# Designing a minibinder for a homeodomain-like protein

The target is a homeodomain-like domain-containing protein from Insolitispirillum peregrinum.

Target sequence: MISPSLPALLAELADAIGLPAALAIAHNRGGQMVYIPQPDHLPDSHWLVETVGMDAARTVAAHLGGGCHLIPLGPTGTRATIKTAITDSLQRGLSITQIVAETGVSRRTVERHRATLRQK

Starting binder: NKILEELIKIFEEEYEIMKKLYKELKEEDDIDDDHLEKLLKNFKEFIEDFKEAIKLKDHDVKALIKMLIQGQTQFIFNFINEIIEIKEEKLSQ

A model of the two together, with the target as the first chain:
């Protein structure tokens, strides 16, 4: 069973290429429309290849069938949901590395939110 | 196809306008945001992908036009909403 908090497309990608790679895609392009070339036409410089590597990118492209796709938001969702998730995780004592791994949010974003909480 | 090529040129000009807007937001409103920078970069890459797609011999022009417009619309919505959220955060401080 895929995590119940994952949107269906991300759950499918997690099954195909692993959860960390699927979360990286959501972090990189969540909430955005992307154009995915056919697997045979993925250039080395494509954001998907840079995010997950060529083999995984081809697997995603084959799964999606190419074309334009809306990438779902990851488990953190919107800007407000991201703040709430980071705050809750910090209060539970999770490390910044653990928060990055679970949410796909960058270290810089986690650190910036932590600094905001110190300000009151 | 000339229509699709002209539409791509229009969106490239839009990208440059939005990049200039962000520069002005940084300088005048002290808005320096990693997500806004990522949205701009991602929109440019979206346009570049379409430029490569139209080089393929068997492309569906109407489908590509719809996809390009959908992507532009989603970019503008995301970009403006992020600016609004940042400004609302600043007002609440």
């Amino acid at each position: 069973m895929i995590s119940p908090s994952l949107p269906a497309l991300l759950a499918e990608l997690a099954d195909a290429i692993g959860l960390p790679a699927a979360l990286a895609i959501a972090h990189n392009r969540g909430g955005q429309m992307v154009y995915i070339p056919q697997p045979d036409h993925l250039p080395d410089s494509h954001w998907l290849v840079e995010t997950v590597g060529m083999d995984a990118a081809r697997t995603v492209a084959a799964h999606l069938g190419g074309g334009c796709h809306l990438i779902p938001l990851g488990p953190t969702g919107t800007r407000a949901t991201i703040k709430t998730a980071i705050t809750d995780s910090l209060q539970r004592g999770l490390s910044i590395t653990q928060i990055v791994a679970e949410t796909g949010v960058s270290r810089r974003t986690v650190e910036r939110h932590r600094a905001t909480l110190r300000q009151k | 196809n000339k229509i699709l090529e002209e539409l791509i040129k229009i969106f490239e000009e839009e990208y440059e306008i939005m990049k200039k807007l962000y520069k002005e937001l940084k300088e005048e409103d002290d808005i320096d945001d990693d997500h806004l920078e990522k949205l701009l970069k991602n929109f440019k890459e979206f346009i570049e992908d379409f430029k490569e797609a139209i080089k393929l011999k068997d492309h569906d022009v109407k489908a590509l036009i719809k996809m390009l417009i959908q992507g532009q619309t989603q970019f503008i919505f995301n970009f403006i909403n992020e600016i609004i959220e940042i400004k609302e955060e600043k007002l609440s401080q």

Every structure and every effect on binding described here is computed, not measured.

## Around the target's Gly31, His41 and Arg79

Problem: The first trial, N78G, removes a binder asparagine that hydrogen-bonds to the backbone of target Gly31. True or false: the variant is predicted to outperform the parent sequence, meaning the best design so far.

Solution: False, it underperforms, and no reliable binding pose emerges. Glycine cannot make that side-chain bond and may also loosen helix 3.

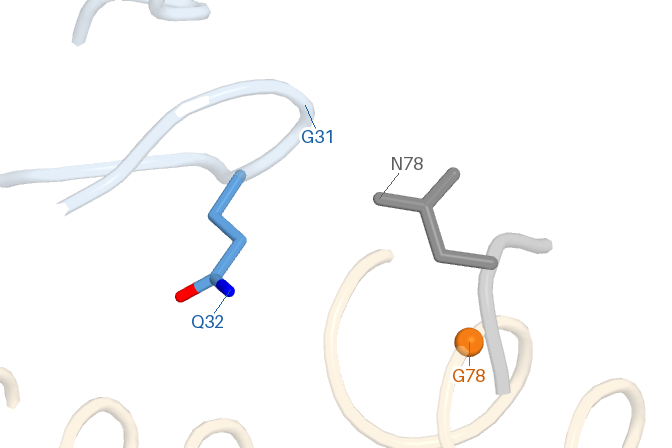
N78G beside target Gly31 and Gln32, with the old side chain gray, the new one orange and target residues blue. Each close-up shows one of several predicted models, with close polar atoms joined by dashes; the text goes by what most predictions agree on, which may be fewer bonds.

Problem: Binder Leu56, in helix 2, rests against target His41. In which direction does L56K shift predicted affinity?

Solution: Upward, and the swap is kept. Lysine still touches His41, while binder Asp32, Phe50 and His59 gain contacts with target Arg112, Cys68 and Tyr35, respectively. Its long stem and charged tip may suit a partly exposed site.

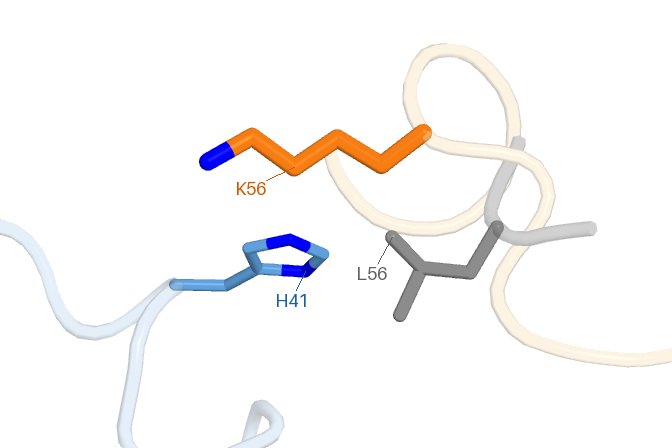
L56K beside target His41.

Problem: Binder His35, in helix 2, has no lasting contact with the target. Does H35R retain less predicted affinity than the parent sequence?

Solution: Yes, it retains less. The arginine lies against target Arg79 and near Arg112, and binder Asp33 trades its salt bridge with the first for one with the second. Repulsion between positive charges is the likely cost.

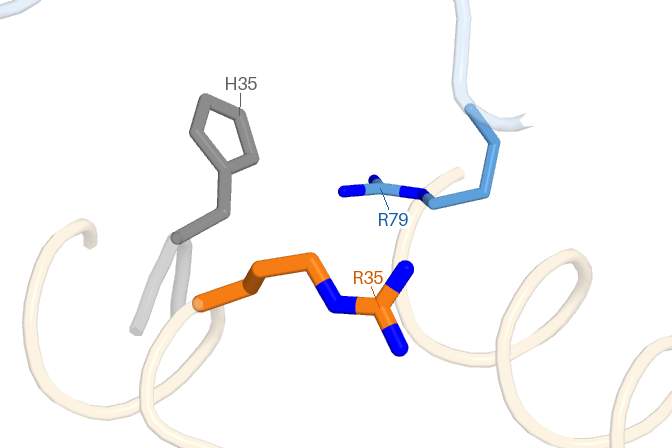
H35R beside target Arg79.

## The surface around the target's Tyr35

Problem: Asp58, in a binder loop, hydrogen-bonds to target His41. How does D58E look for predicted binding?

Solution: Promising: binding improves, and the swap joins L56K. Glutamate keeps the bond, adds others to target Tyr35 and the Gln38 backbone, and nestles against Pro37, Gln38 and His41. One extra carbon apparently brings these partners within reach.

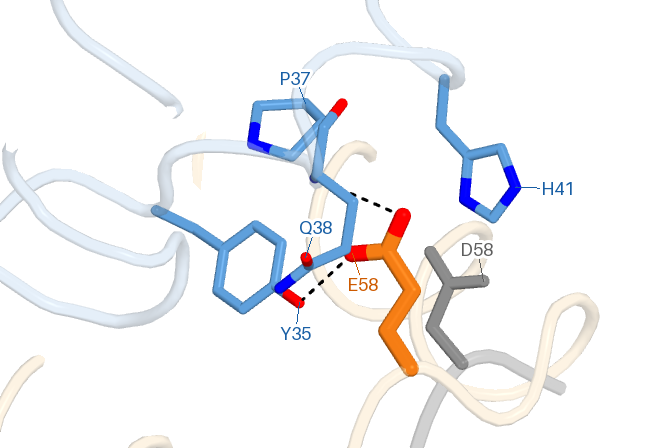
D58E among target Tyr35, Pro37, Gln38 and His41.

Problem: Binder Met67, in helix 3, lies over target Gly67 and Cys68. Does M67A leave predicted binding unchanged?

Solution: No, it falls sharply. Alanine reaches only Cys68, and binder Glu58 loses its bond to target Tyr35. The small side chain probably leaves a gap that unsettles its neighbors.

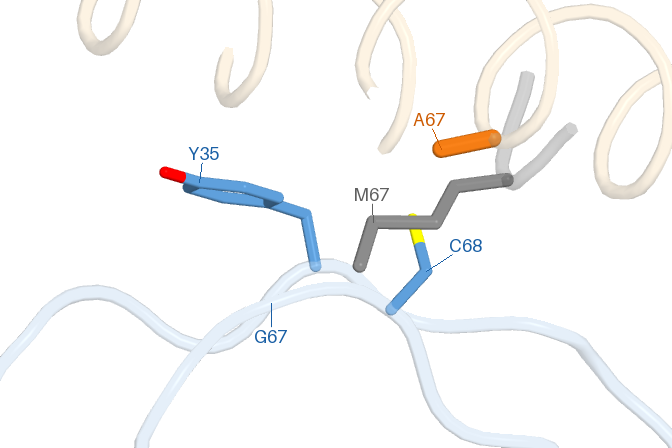
M67A near target Tyr35, Gly67 and Cys68.

Problem: His59, in a binder loop, touches and hydrogen-bonds to target Tyr35. True or false: H59K would outperform the parent sequence in predicted binding.

Solution: False, the two roughly tie, and histidine stays. Lysine leaves Tyr35 and bonds to the backbone of target Gly65, perhaps an even exchange.

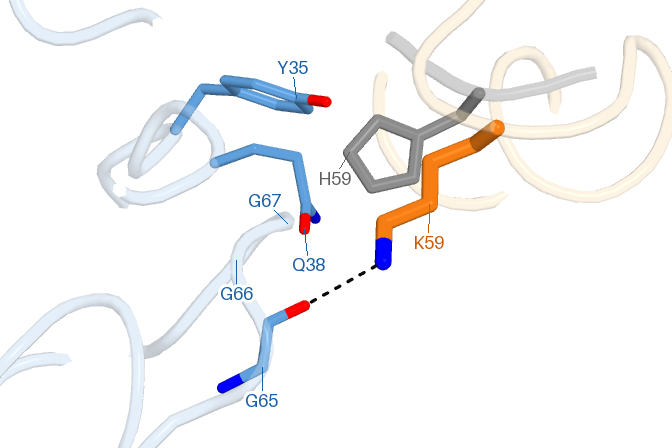
H59K near target Tyr35, Gln38 and Gly65 to Gly67.

Problem: Binder Asp49, in helix 2, leans on target Tyr35 and hydrogen-bonds to His46. Which way does D49E move predicted affinity?

Solution: Downward. Glutamate keeps both partners, but binder Phe46 parts from target Tyr35 and binder Lys56 from target His41. Extra length may nudge the helix out of place where aspartate already reaches.

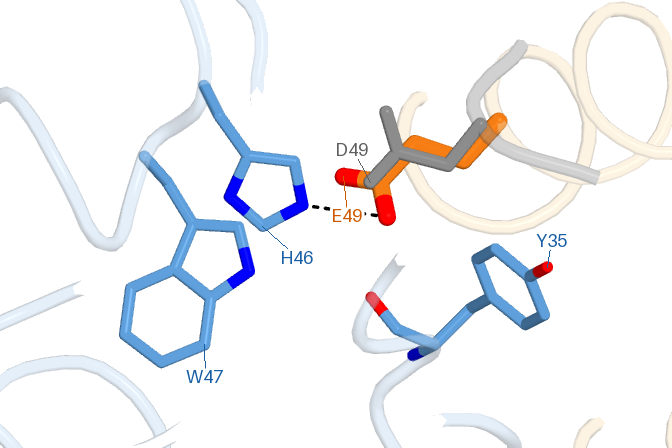
D49E near target Tyr35, His46 and Trp47.

## The target's Met33 and the interface margins

Problem: Binder Gly71, in helix 3, only grazes target Met33. Does G71W retain less predicted affinity than the parent sequence?

Solution: Yes, far less. Tryptophan presses on Met33 and bonds to its backbone, but binder Phe46 loses Met33 and binder Lys38 loses target Asn28. The ring is probably too bulky for this space.

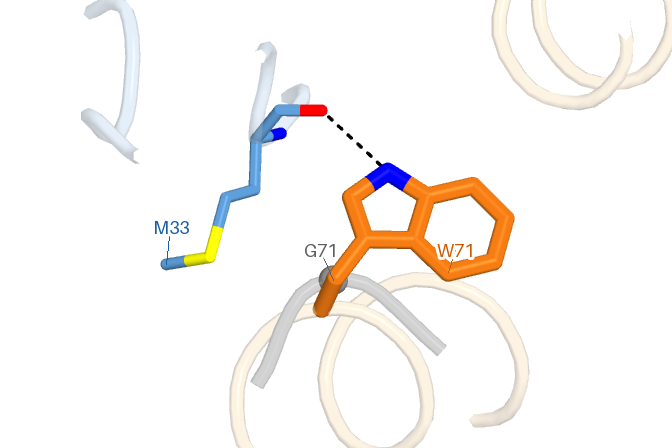
G71W beside target Met33.

Problem: Asp33, in a binder loop, now forms a salt bridge with target Arg112. How does D33E look for predicted binding?

Solution: Unremarkable, with little change, so aspartate stays. Glutamate hardly reaches Arg112, but binder Asp34 gains a salt bridge with target Arg108. Neighboring acids may be able to cover for one another.

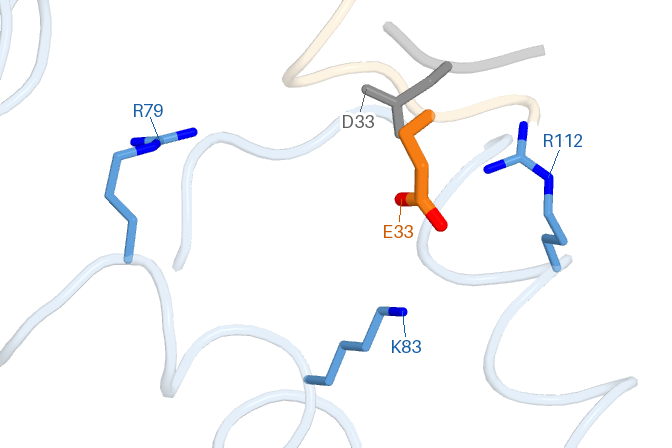
D33E near target Arg79, Lys83 and Arg112.

Problem: Binder Gln74, in helix 3, sits against target Gln32, Met33 and Leu70. Does Q74E leave predicted binding unchanged?

Solution: No, it goes down. Glutamate keeps only Met33, which loses contact with binder Phe46. The shape is nearly the same, so the likely problem is a negative charge in largely nonpolar surroundings.

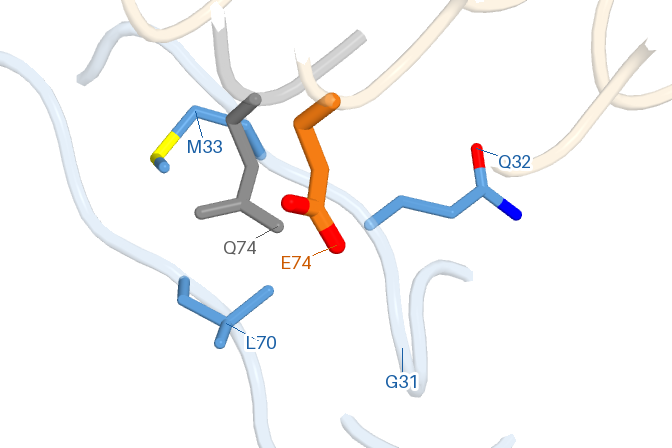
Q74E near target Gly31, Gln32, Met33 and Leu70.

Problem: Binder Leu91, near the end of helix 3, makes no persistent target contact. True or false: L91E is predicted to outperform the parent sequence.

Solution: False, they come out about level, and leucine stays. Glutamate finds no partner either, which probably explains the indifference.

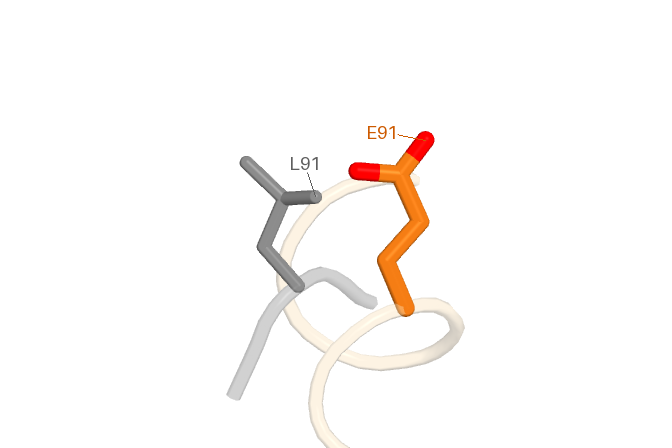
L91E, with no target residue close enough to draw.

Problem: Binder Gly71 brushes target Met33. In which direction does G71A shift predicted affinity?

Solution: Upward, and it joins L56K and D58E in the parent sequence. Alanine itself still only brushes Met33, but binder Asn42 gains a bond to the Met33 backbone and binder His35 meets target Arg79. A methyl group may steady the helix without the crowding of tryptophan.

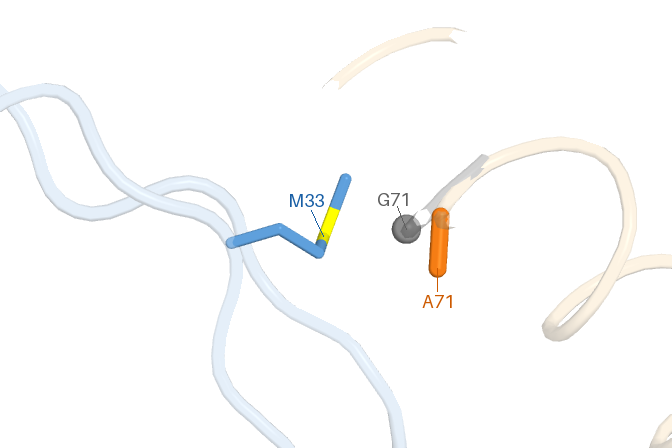
G71A beside target Met33.

## Side chains facing the target's strands

Problem: Binder Asp49 contacts target Tyr35 and hydrogen-bonds to His46. Does D49H retain less predicted affinity than the parent sequence?

Solution: Yes, much less, and the model finds no convincing pose. Histidine adds bulk and drops the charge. Together with D49E, this suggests that the site prefers a short acid.

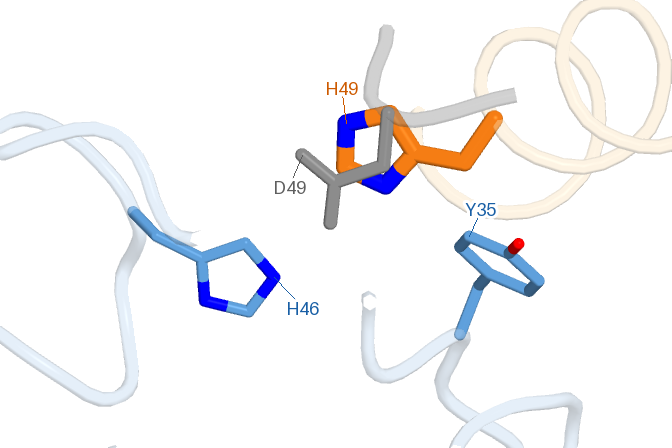
D49H beside target Tyr35 and His46.

Problem: Binder Gln74 now touches target Met33 and Leu70. How does Q74I look for predicted binding?

Solution: Unremarkable: binding is about the same, and glutamine stays. Isoleucine touches only Met33, just as glutamate did, which points to charge, more than lost contact, as the trouble with Q74E.

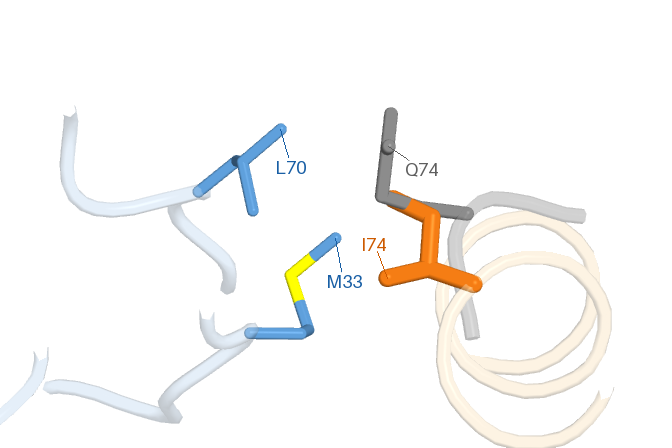
Q74I beside target Met33 and Leu70.

Problem: Binder Met67 covers target Gly67 and Cys68. Does M67F leave predicted binding unchanged?

Solution: No, it drops steeply. Phenylalanine touches only Cys68, and binder Lys38 and Asn42 lose bonds to the target backbone. Since alanine also fares badly, methionine probably offers a combination of reach and flexibility that neither replacement has.

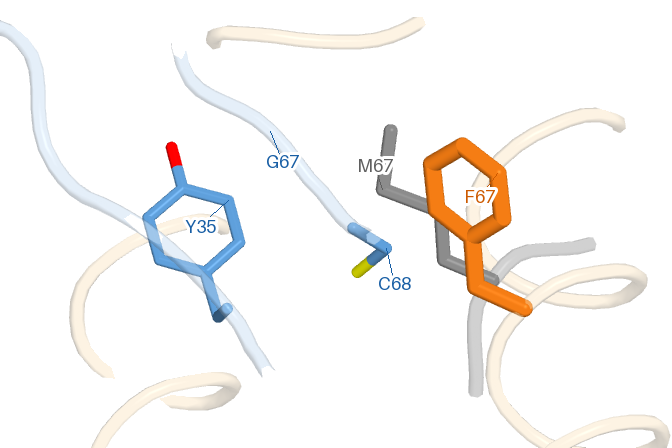
M67F near target Tyr35, Gly67 and Cys68.

Problem: Binder Phe50, in helix 2, packs against target Tyr35 and Cys68. True or false: F50W would outperform the parent sequence in predicted binding.

Solution: False, it does far worse. Tryptophan holds no consistent target contact, while binder Glu58 slips off target Pro37 and binder Phe75 off target Met33. The larger ring seems unable to occupy the same space.

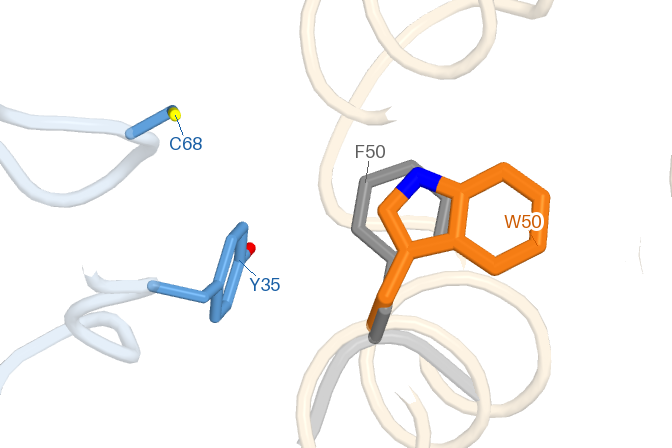
F50W near target Tyr35 and Cys68.

Problem: Binder Phe75, in helix 3, lies against target Met33. Which way does F75D move predicted affinity?

Solution: Steeply downward. Aspartate bonds to the Met33 backbone, but the ring's packing is gone, and binder Asn42 and Gln74 both lose their Met33 contacts. One hydrogen bond is unlikely to repay the cost of putting charge in a greasy patch.

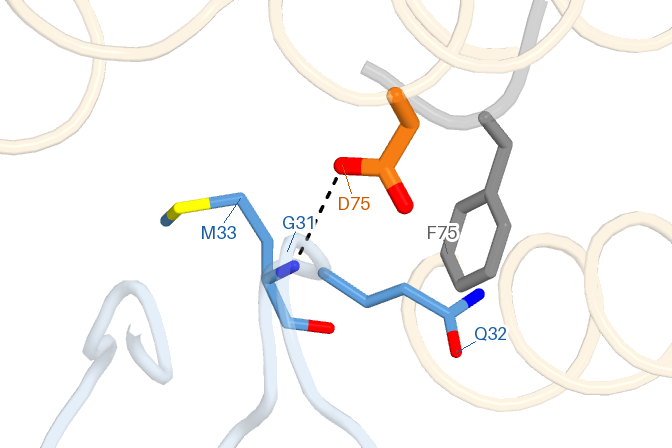
F75D near target Gly31, Gln32 and Met33.

## Around the target's Arg29

Problem: Binder Asn42, in helix 2, touches and hydrogen-bonds to target Arg29 and Gln32, and also bonds to the Met33 backbone. Does N42K retain less predicted affinity than the parent sequence?

Solution: Yes, far less. The binder adopts a different pose, with lysine bonding to the backbone of target Gly30. A compact amide can both donate and accept hydrogen bonds, whereas lysine only donates and is probably repelled by Arg29.

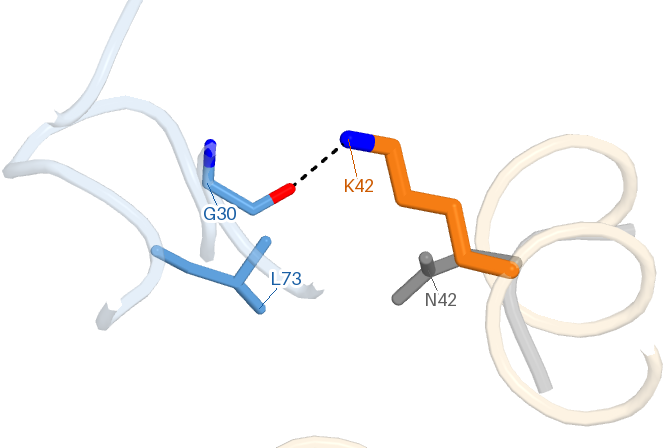
N42K near target Gly30 and Leu73, with the parent binder overlaid on the variant's pose.

Problem: Binder Glu45, in helix 2, forms a salt bridge with target Arg29. How does E45K look for predicted binding?

Solution: Very poor: binding deteriorates greatly, and no dependable pose remains. Reversing the charge likely turns attraction to Arg29 into repulsion.

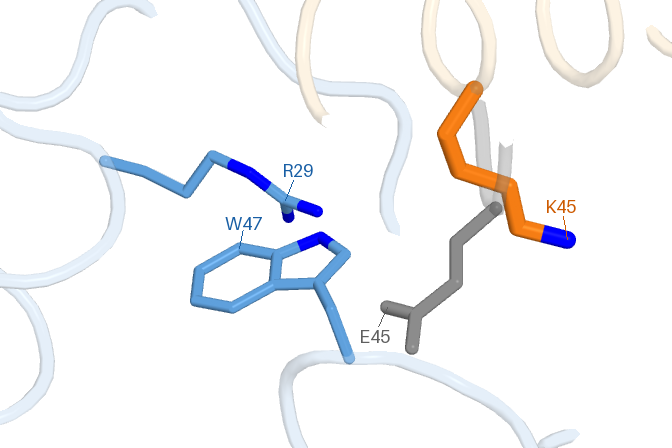
E45K near target Arg29 and Trp47.

## What this target wants

The best design carries L56K, D58E and G71A. Its interface is modelled with confidence, and it is predicted to bind far better than the starting binder.

Final binder: NKILEELIKIFEEEYEIMKKLYKELKEEDDIDDDHLEKLLKNFKEFIEDFKEAIKKKEHDVKALIKMLIQAQTQFIFNFINEIIEIKEEKLSQ

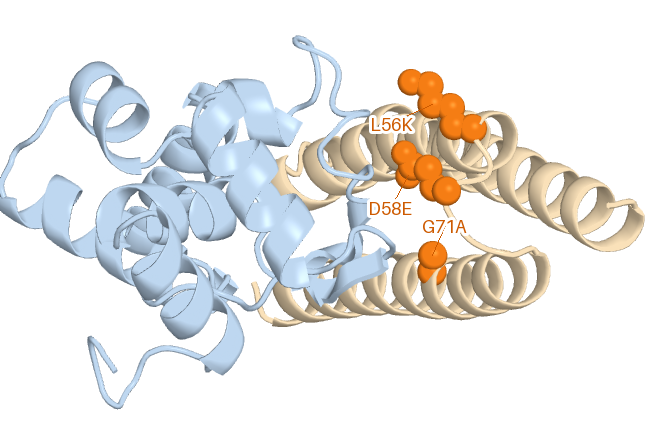
The final complex, with the target pale blue, the binder pale orange and the changed side chains as orange spheres.

The predictions favor a closely fitted nonpolar center, with binder Phe50, Met67 and Phe75 covering target Met33, Tyr35, Gly67 and Cys68. Binder Phe46 shares this surface, though it is never swapped. Binder position 71 does best with alanine, and position 74 accepts uncharged glutamine or isoleucine.

Around that center, they favor polar side chains of matching length. On the binder, that means Asn42 for the target's Arg29 to Met33 stretch, Asn78 for its Gly31 backbone, short Asp49 for its His46, and Lys56 and longer Glu58 beside its His41. Acids suit the target's arginines: binder Glu45 pairs with Arg29, and the untested Glu82, Glu85 and Glu89 pair with Arg79. Binder positions 33, 59 and 91 each tolerate the one swap tried.

The predictions argue against positive charge at binder positions 35, 42 and 45, negative charge at 74 and 75, larger side chains at 49 and 50, tryptophan at 71, glycine at 78, and either shrinking Met67 or replacing it with a rigid ring.